# Nanobody mutations against the ACT domain protein HNR45_000230

The target is UPF0735 ACT domain-containing protein HNR45_000230 from Negativicoccus succinicivorans.

Target sequence: MDNSKDTQFYLVDERILPEAIKKTIQVKNLLSNGEAKTIHQAVQMADLSRSAYYKYKDRVEPFYEAIQGRVFSVSIMISHEAGVLSRVLQLIARENGSIITINQGIPLQDIANVTMSFETRHMKISVEDIIKRIGRIKGVKEITLIGHE

Starting nanobody, numbered sequentially and not by an antibody scheme: QVQLVESGGGLVQAGGSLTLSCVASGRISSTYIMGWFRQAPGKEREFVAAIGAGGGGTNYADSVKGRFTISRDDAKNTVYLQMNSLKPEETAVYYCAALRITVRRGELLKEHYWGQGTQVTVSS

A model of the two together, with the target as the first chain:
Amino acid sequence: MDNSKDTQFYLVDERILPEAIKKTIQVKNLLSNGEAKTIHQAVQMADLSRSAYYKYKDRVEPFYEAIQGRVFSVSIMISHEAGVLSRVLQLIARENGSIITINQGIPLQDIANVTMSFETRHMKISVEDIIKRIGRIKGVKEITLIGHE
Amino acid sequence: QVQLVESGGGLVQAGGSLTLSCVASGRISSTYIMGWFRQAPGKEREFVAAIGAGGGGTNYADSVKGRFTISRDDAKNTVYLQMNSLKPEETAVYYCAALRITVRRGELLKEHYWGQGTQVTVSS
Repeated sequence: MDNSKDTQFYLVDERILPEAIKKTIQVKNLLSNGEAKTIHQAVQMADLSRSAYYKYKDRVEPFYEAIQGRVFSVSIMISHEAGVLSRVLQLIARENGSIITINQGIPLQDIANVTMSFETRHMKISVEDIIKRIGRIKGVKEITLIGHE
Repeated sequence: QVQLVESGGGLVQAGGSLTLSCVASGRISSTYIMGWFRQAPGKEREFVAAIGAGGGGTNYADSVKGRFTISRDDAKNTVYLQMNSLKPEETAVYYCAALRITVRRGELLKEHYWGQGTQVTVSS
């Protein structure tokens, strides 16, 4: 039976993916962002065998490749309450983001707009995921992705 | 509800220049990231250039850096792609795209729009 080149891809929640598939994605990211220079180094960093990487590497496509970069810029509307910005910064740091710039506008009616850029080279979660997590912090009213580099 | 309409495609000789325009219907505010992608026959759609919302900067594919320039005029709801020193391998359908990723009140809102494309043909 000829099962040659017909390939069908599905969207799946990453939480249900087998661990070897998640690690294959991690290896691809380490190579593409320059944290690993060789496949040997990358598979060691991800705790994945080289044979498993080669088995899966052509069967895994990262979902959502539209605009991807190493530096991301966001606009965040926060309440003018103590600790809100600090909690945003702590989340980014905990996820291994590196903050490059912060610009906070003058508060208007107890809401401040913060524009912030951060480097994602060492993060293991997607930009979409960190934006979702920031947006759920108490006191964050809205967060919008505004750019990448 | 947002429609993107590209124009400015056509036939051009290698080494020539072409300017693409993308007009958005509706009110695309300064919070959308705008971009250009292209798809050559038999190939997957690939990224060309993007311009961020509200001073978010520009980004280009390595193959076009120094030759292509993306710009936007938010008052006209228009994004431009100036293409200089065109090569035959840049023959493709060029697509305008708009992207906004927002979380408001804890709820993720993703908006992604594509235009219908405009053909660019670069002859040898």

Every structure and binding outcome here is a computed prediction, and none is measured in an assay.

## Candidate 1: Gly54 to Tyr

Binder Gly54, in CDR2, only grazes target Ile146. With Gly54 to Tyr, the binder is expected to bind less tightly, so the starting design remains the parent.

The new ring rests against target Ser75 and Thr144, but the binder shifts and its Ile33 loses target Gly147. Making room for the ring probably costs more than the added contacts return.

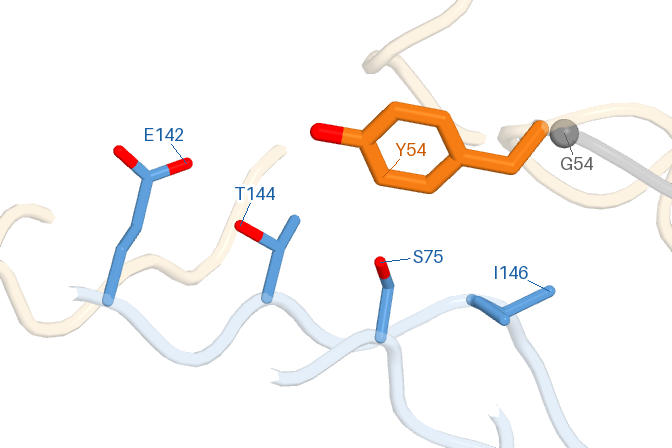
Gly54 to Tyr, with the old residue in gray, the new one in orange, and target Ser75, Glu142, Thr144 and Ile146 in blue. Here and below, any dashes link polar atoms that lie close in one sampled model; a bond that most other predictions lack is treated as absent in the text.

## Candidate 2: Gly52 to Arg

Gly52, also in CDR2, lightly touches target Ile146 and Gly147. Summary for Gly52 to Arg: a predicted setback. The parent stays.

The arginine lies against target Ile146 and the binder moves, bringing its Phe47 onto target His148 and its Trp114 onto target Glu61. A long side chain may not fit this close to the target strand without displacing the binder.

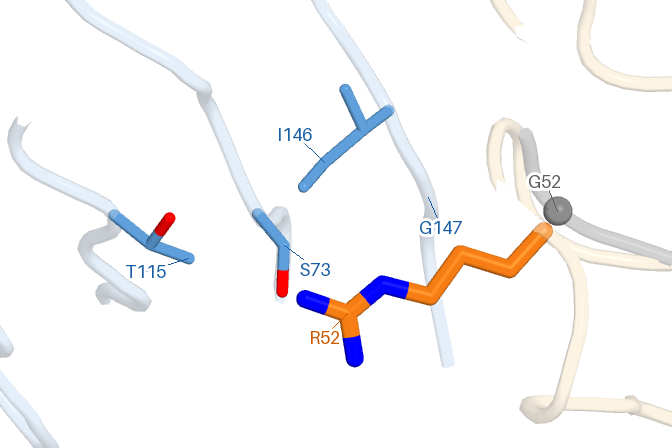
Gly52 to Arg, with target Ser73, Thr115, Ile146 and Gly147.

## Candidate 3: Ile33 to Pro

Ile33, in CDR1, sits against the target strand at Leu145, Ile146 and Gly147. Following Ile33 to Pro, this binder is predicted to bind far less tightly than the parent, and the mutation is dropped.

The candidate cannot be placed reliably on the target. Proline offers less hydrophobic reach and has no backbone NH, so it may disturb both the packing and the binder's local fold.

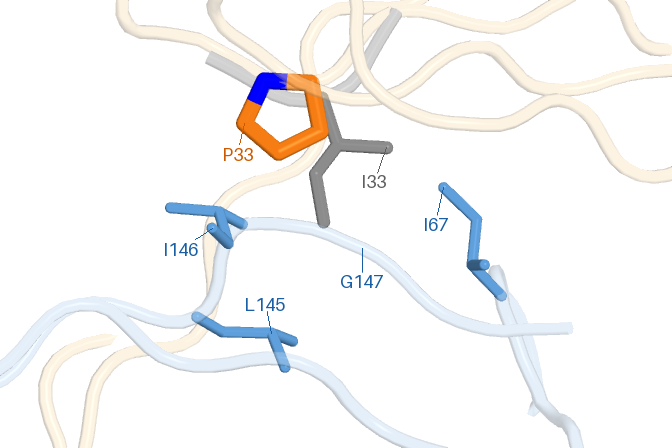
Ile33 to Pro, overlaid on the parent's pose, with target Ile67, Leu145, Ile146 and Gly147.

## Candidate 4: Leu99 to Met

Leu99, in CDR3, contacts Tyr64 on a target helix. After Leu99 to Met, the binder likely binds as before, according to the prediction. The parent keeps leucine.

Methionine reaches target Phe63 and Ile67 as well as Tyr64. Either hydrophobic side chain seems to serve this patch, and touching more residues brings no evident gain.

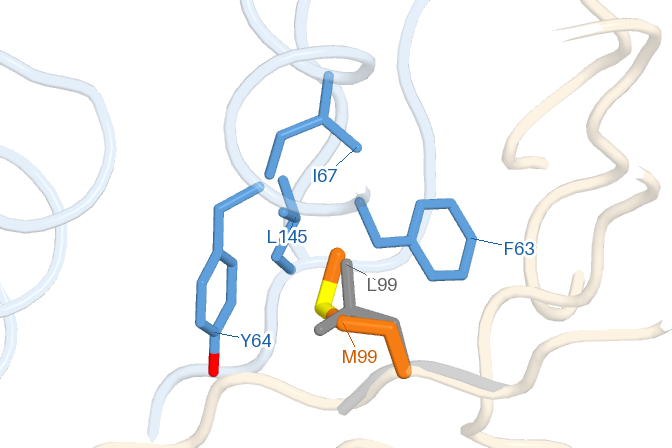
Leu99 to Met, with target Phe63, Tyr64, Ile67 and Leu145.

## Candidate 5: Ile28 to Thr, Ser29 to Ile, Leu109 to Glu

Ile28 and Ser29 lie in CDR1 and Leu109 in CDR3, and none is in consistent contact with the target. With these three mutations, the binder is expected to bind more tightly. It becomes the parent.

The new residues make no lasting contact either. Elsewhere, binder Ile33 trades target Gly147 for Phe63, binder Phe37 gains target Pro62, binder His112 gains target Glu61, and binder Asn59 loses target Glu149. An indirect effect on loop shape is possible, but the contacts do not settle the cause, and no single mutation can take the credit.

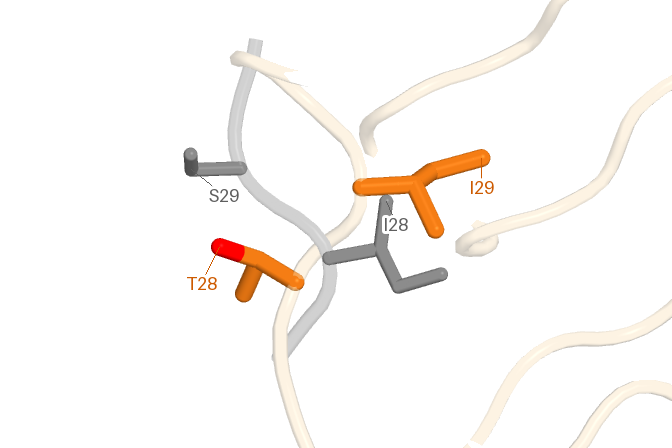
Ile28 to Thr and Ser29 to Ile, with no target residue near enough to draw.

## Candidate 6: Ala97 to Trp, Ala98 to Trp, His112 to Glu

In CDR3, Ala97 rests on target Phe63, Ala98 brushes the same residue, and His112 contacts target Phe9, Leu11 and Glu61. Summary for this trio: a large predicted setback. The parent is unchanged.

Binder Trp97 reaches target Ile67, Trp98 finds no stable partner, and Glu112 only skims target Phe63. The binder shifts, its Ile33 losing target Phe63 and its Phe37 losing target Pro62 and Ala66. Crowding by the tryptophans is plausible, though this candidate alone cannot separate the mutations.

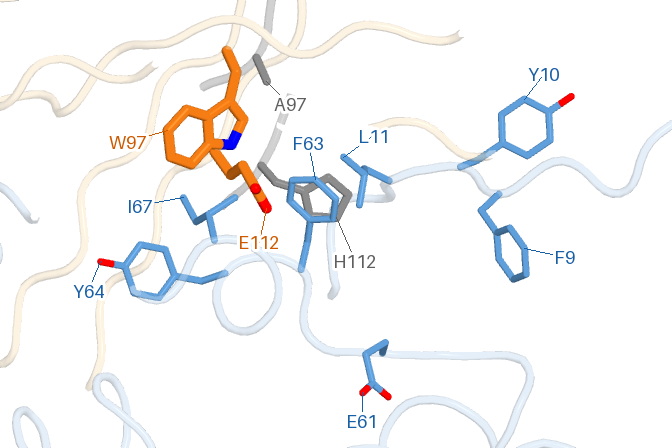
His112 to Glu and Ala97 to Trp, with target residues including Phe9, Leu11, Glu61, Phe63 and Ile67.

## Candidate 7: Ala50 to Ser, Leu99 to Gln, Gly106 to Asp

Ala50 in CDR2 grazes target His148. In CDR3, Leu99 now lies against target Phe63 and Ile67, and Gly106 just reaches target Gly135 and Arg136. Following these mutations, this binder is predicted to bind much less tightly, and none is kept.

Binder Ser50 still grazes target His148, and Asp106 meets target Arg136, but Gln99 has only a faint contact with target Tyr64. In the shifted pose, binder Ile33 and Phe37 lose contacts with the Phe63 helix. A polar glutamine in this hydrophobic patch is a reasonable suspect, although it is not tested alone.

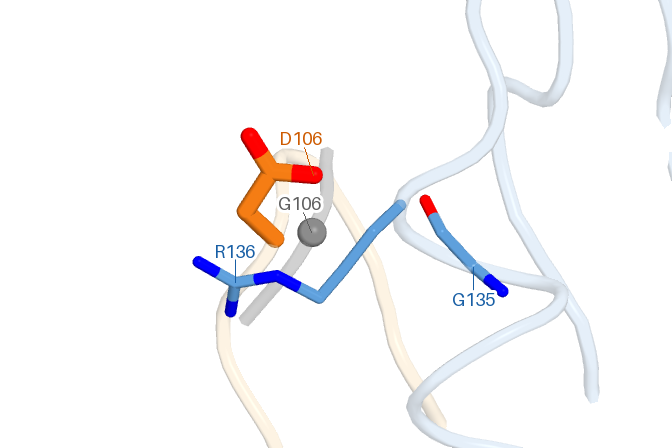
Gly106 to Asp, with target Gly135 and Arg136.

## Candidate 8: Gly52 to Phe, Gly56 to Ser, Gly106 to Ala

In CDR2, Gly52 and Gly56 brush target Ile146 and Gly147, and Gly56 also reaches target His148. Gly106 in CDR3 skims target Gly135 and Arg136. After these mutations, the binder likely binds far more loosely, as modelled. The parent stands.

No dependable pose emerges. The glycines may allow close approach or backbone turns that larger residues resist. Bulk at position 52 also fares poorly in candidate 2, but the blame here cannot be divided.

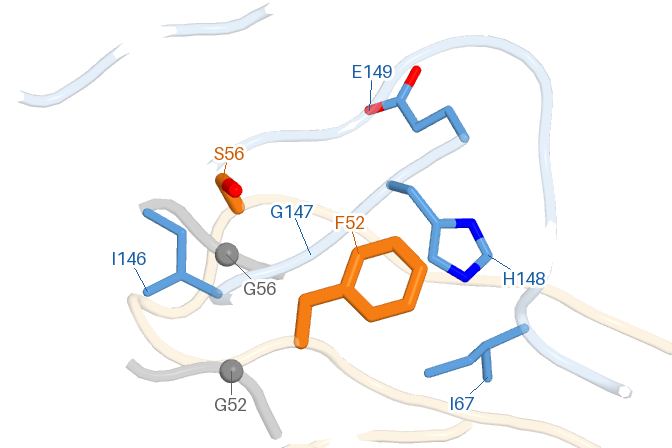
Gly52 to Phe and Gly56 to Ser, with target Ile67, Ile146, Gly147, His148 and Glu149.

## Candidate 9: His112 to Glu

His112, late in CDR3, contacts target Phe9, Leu11 and Glu61. With His112 to Glu alone, the binder is expected to bind more tightly, and this candidate becomes the parent.

The glutamate lies along target Glu61, Pro62 and Phe63 and hydrogen-bonds to the backbone of target Phe63 and Tyr64. These sit at the start of a helix, where free NH groups suit a carboxylate, which probably explains the gain. As the pose adjusts, binder Ile33, Ala50 and Asn59 pick up target Gly147, Phe63 and Glu149, respectively. Binder Phe37 loses target Pro62, and binder Trp114 loses its hydrogen bond to target Glu61. The setback in candidate 6 now points toward one or both tryptophans.

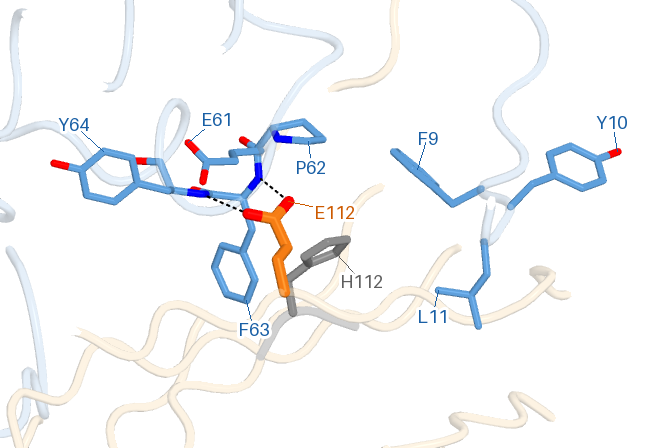
His112 to Glu, with target residues including Phe9, Leu11, Glu61, Pro62, Phe63 and Tyr64.

## Candidate 10: Ile33 to Pro, Gly56 to Pro, Val103 to Leu

Binder Ile33 bridges target Phe63 and the Leu145 to Gly147 strand, which binder Gly56 touches lightly. Val103, in CDR3, nestles among target Ile131, Lys132, Gly135 and Ile143, pairing its backbone with that of Ile143. Summary for these mutations: a large predicted setback. All are dropped.

There is no trustworthy pose to inspect. Ile33 to Pro has a similar effect by itself in candidate 3 and may be enough to account for this one.

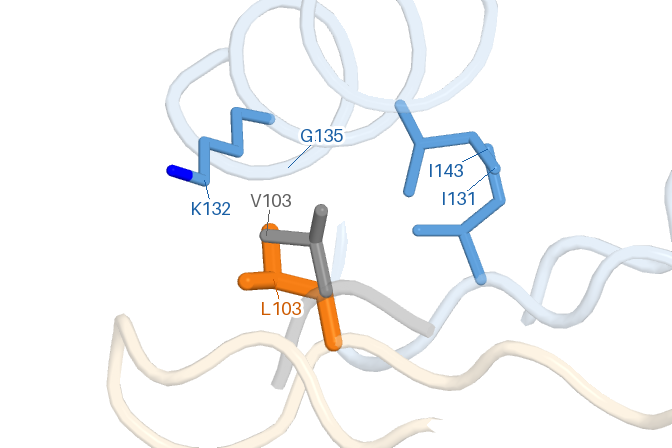
Val103 to Leu, with target Ile131, Lys132, Gly135 and Ile143.

## Candidate 11: Glu112 to Tyr

Binder Glu112 contacts target Glu61 through Phe63 and bonds to the backbone at the helix start. Following Glu112 to Tyr, this binder is predicted to bind less tightly. Glutamate stays.

Tyrosine covers the same residues and hydrogen-bonds to target Glu61, but the bonds to the helix backbone disappear, which is the likely cost. The pose also moves, separating binder Ile33, Asn59 and Tyr95 from target Phe63, Glu149 and Thr7, respectively.

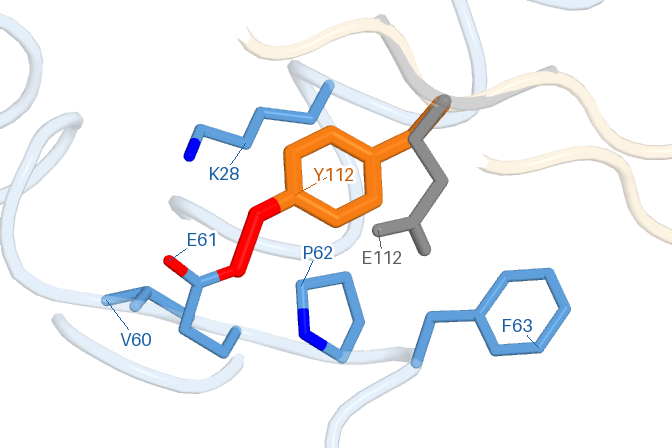
Glu112 to Tyr, with target Lys28, Val60, Glu61, Pro62 and Phe63.

## Candidate 12: Arg104 to His

Arg104, in CDR3, leans on target Glu142 and forms a salt bridge with it. After Arg104 to His, the modelled binder likely binds about as before. The parent keeps arginine.

Histidine hydrogen-bonds to the same glutamate, while binder Ala50 loses target Phe63. The salt bridge seems replaceable by another polar contact.

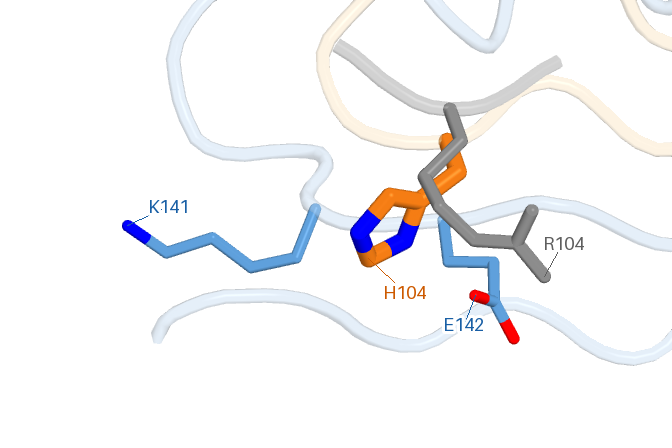
Arg104 to His, with target Lys141 and Glu142.

## Candidate 13: Ala53 to Pro

Ala53, in CDR2, touches target Ile146, and their backbones are hydrogen-bonded. With Ala53 to Pro, the binder is expected to bind far less tightly, so alanine is retained.

Proline still touches target Ile146, but the backbone bond is gone, plausibly because proline has no NH to donate. The binder shifts, its Ile33 and Ala50 both leave target Phe63, and Ile33 also leaves target Gly147.

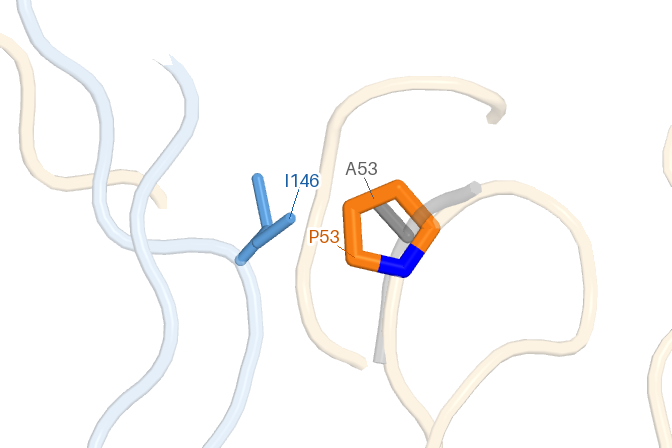
Ala53 to Pro, with target Ile146.

## Candidate 14: Val103 to Pro

Binder Val103 sits between the target's Ile131 helix and its strand residue Ile143, bonding to that strand's backbone. Summary for Val103 to Pro: a large predicted setback. The parent is kept.

The candidate has no reliable placement on the target. Proline is poorly suited to strand pairing, so it probably breaks the alignment of CDR3 along the target strand.

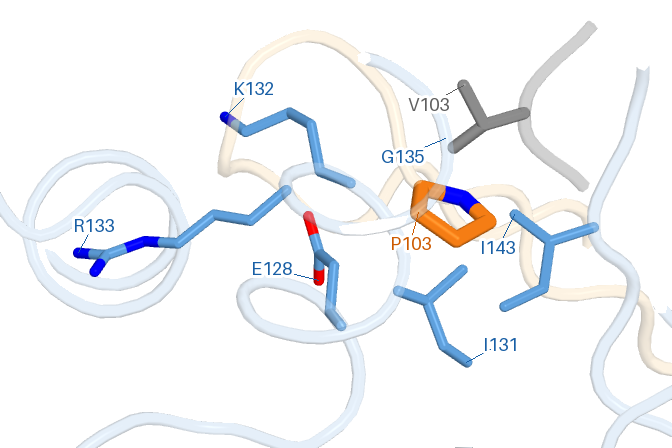
Val103 to Pro, overlaid on the parent's pose, with target residues including Ile131, Lys132, Gly135 and Ile143.

## Candidate 15: Glu112 to Arg

Binder Glu112 lies beside the acidic target Glu61 while bonding to the backbone of target Phe63 and Tyr64. Following Glu112 to Arg, this binder is predicted to bind less tightly, and the mutation is not kept.

Arginine forms a salt bridge with target Glu61 and touches target Tyr64, but gives up the backbone bonds. In the altered pose, binder Phe37 regains target Pro62, while binder Ala50 and Tyr95 lose contacts and binder Lys110 loses its own salt bridge to Glu61. Accepting hydrogen bonds from the helix appears to matter more than complementing the neighboring charge.

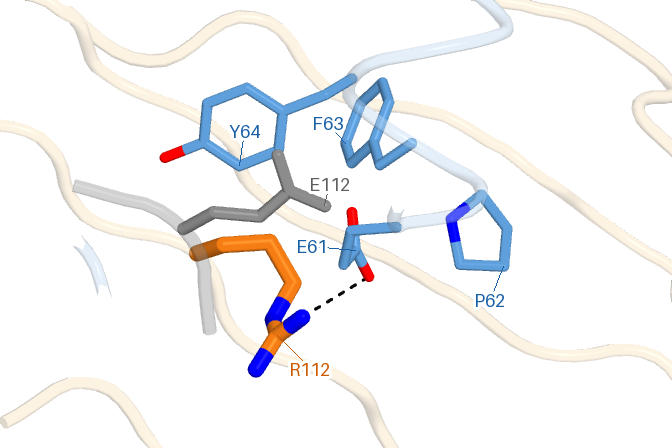
Glu112 to Arg, with target Glu61, Pro62, Phe63 and Tyr64.

## Candidate 16: Ala97 to Asp

Ala97, at the base of CDR3, rests against target Phe63. After Ala97 to Asp, the prediction is that the binder likely binds much more loosely. Alanine stays.

Aspartate holds no consistent target contact. The binder moves, its Ile33 and Phe37 lose target Phe63, and Phe37 also loses target Ala66. Burying a charge beside the aromatic ring is probably costly. Together with candidate 6, this suggests a site for a small nonpolar residue.

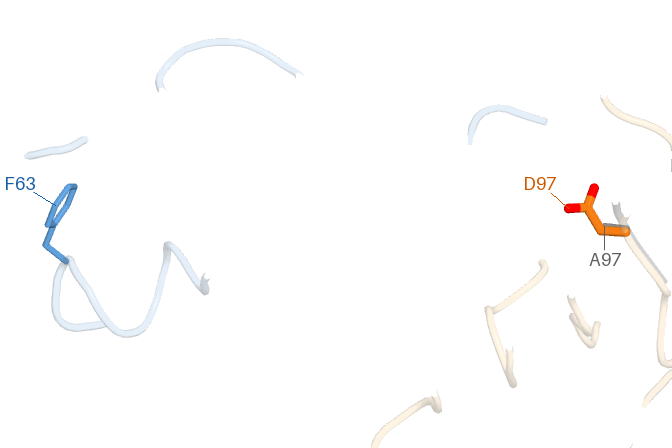
Ala97 to Asp, with target Phe63.

## Candidate 17: Val103 to Leu

Binder Val103 fits against target Ile131, Lys132, Gly135 and Ile143. With Val103 to Leu alone, the binder is expected to bind less tightly, and valine is retained.

Leucine keeps the helix contacts and the backbone bond to target Ile143, but no longer packs against that residue. Nearby, binder Arg105 loses its backbone bond to target Lys141. The longer side chain may lift this end of CDR3 off the strand, whereas compact, beta-branched valine favors strand geometry.

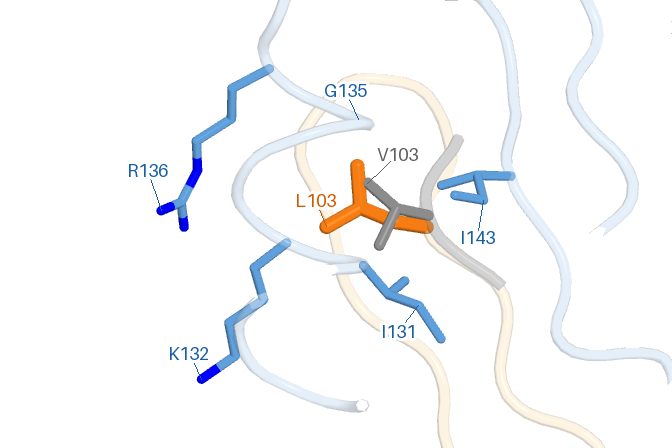
Val103 to Leu, with target Ile131, Lys132, Gly135, Arg136 and Ile143.

## The resulting design

The best design is candidate 9, which carries Ile28 to Thr, Ser29 to Ile, Leu109 to Glu and His112 to Glu. It is predicted to bind far more tightly than the starting nanobody, and its interface is modelled with confidence.

Final sequence: QVQLVESGGGLVQAGGSLTLSCVASGRTISTYIMGWFRQAPGKEREFVAAIGAGGGGTNYADSVKGRFTISRDDAKNTVYLQMNSLKPEETAVYYCAALRITVRRGELEKEEYWGQGTQVTVSS

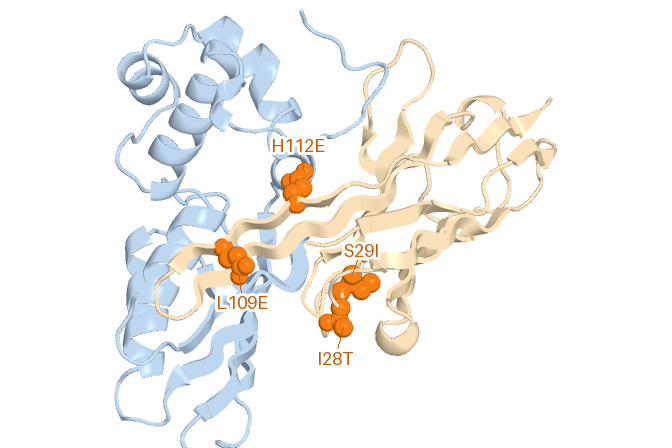
The final complex, with the target in pale blue, the binder in pale orange and the side chains that differ from the start as orange spheres.

## What this target wants from a binder

The predictions favor backbone pairing along the target strand, where binder Ala53, Ile101, Val103 and Arg105 bond to target Ile146, Leu145, Ile143 and Lys141, respectively. Valine is preferred at binder position 103, where even leucine is a setback.

They also favor hydrophobic packing around target Phe63, supplied by binder Ile33, Phe37, Trp114, a small Ala97, and Leu99, for which methionine does about as well. At binder position 112, glutamate is preferred over histidine, tyrosine and arginine, apparently because it caps the start of that helix. Opposite target Glu142, binder position 104 accepts either arginine or histidine.

The changes to avoid in the binder are proline at 33, 53 or 103, bulky replacements for Gly52 or Gly54, and a negative charge at 97. On weaker evidence from combined mutations, the predictions also disfavor tryptophans at 97 and 98 and a polar residue at 99.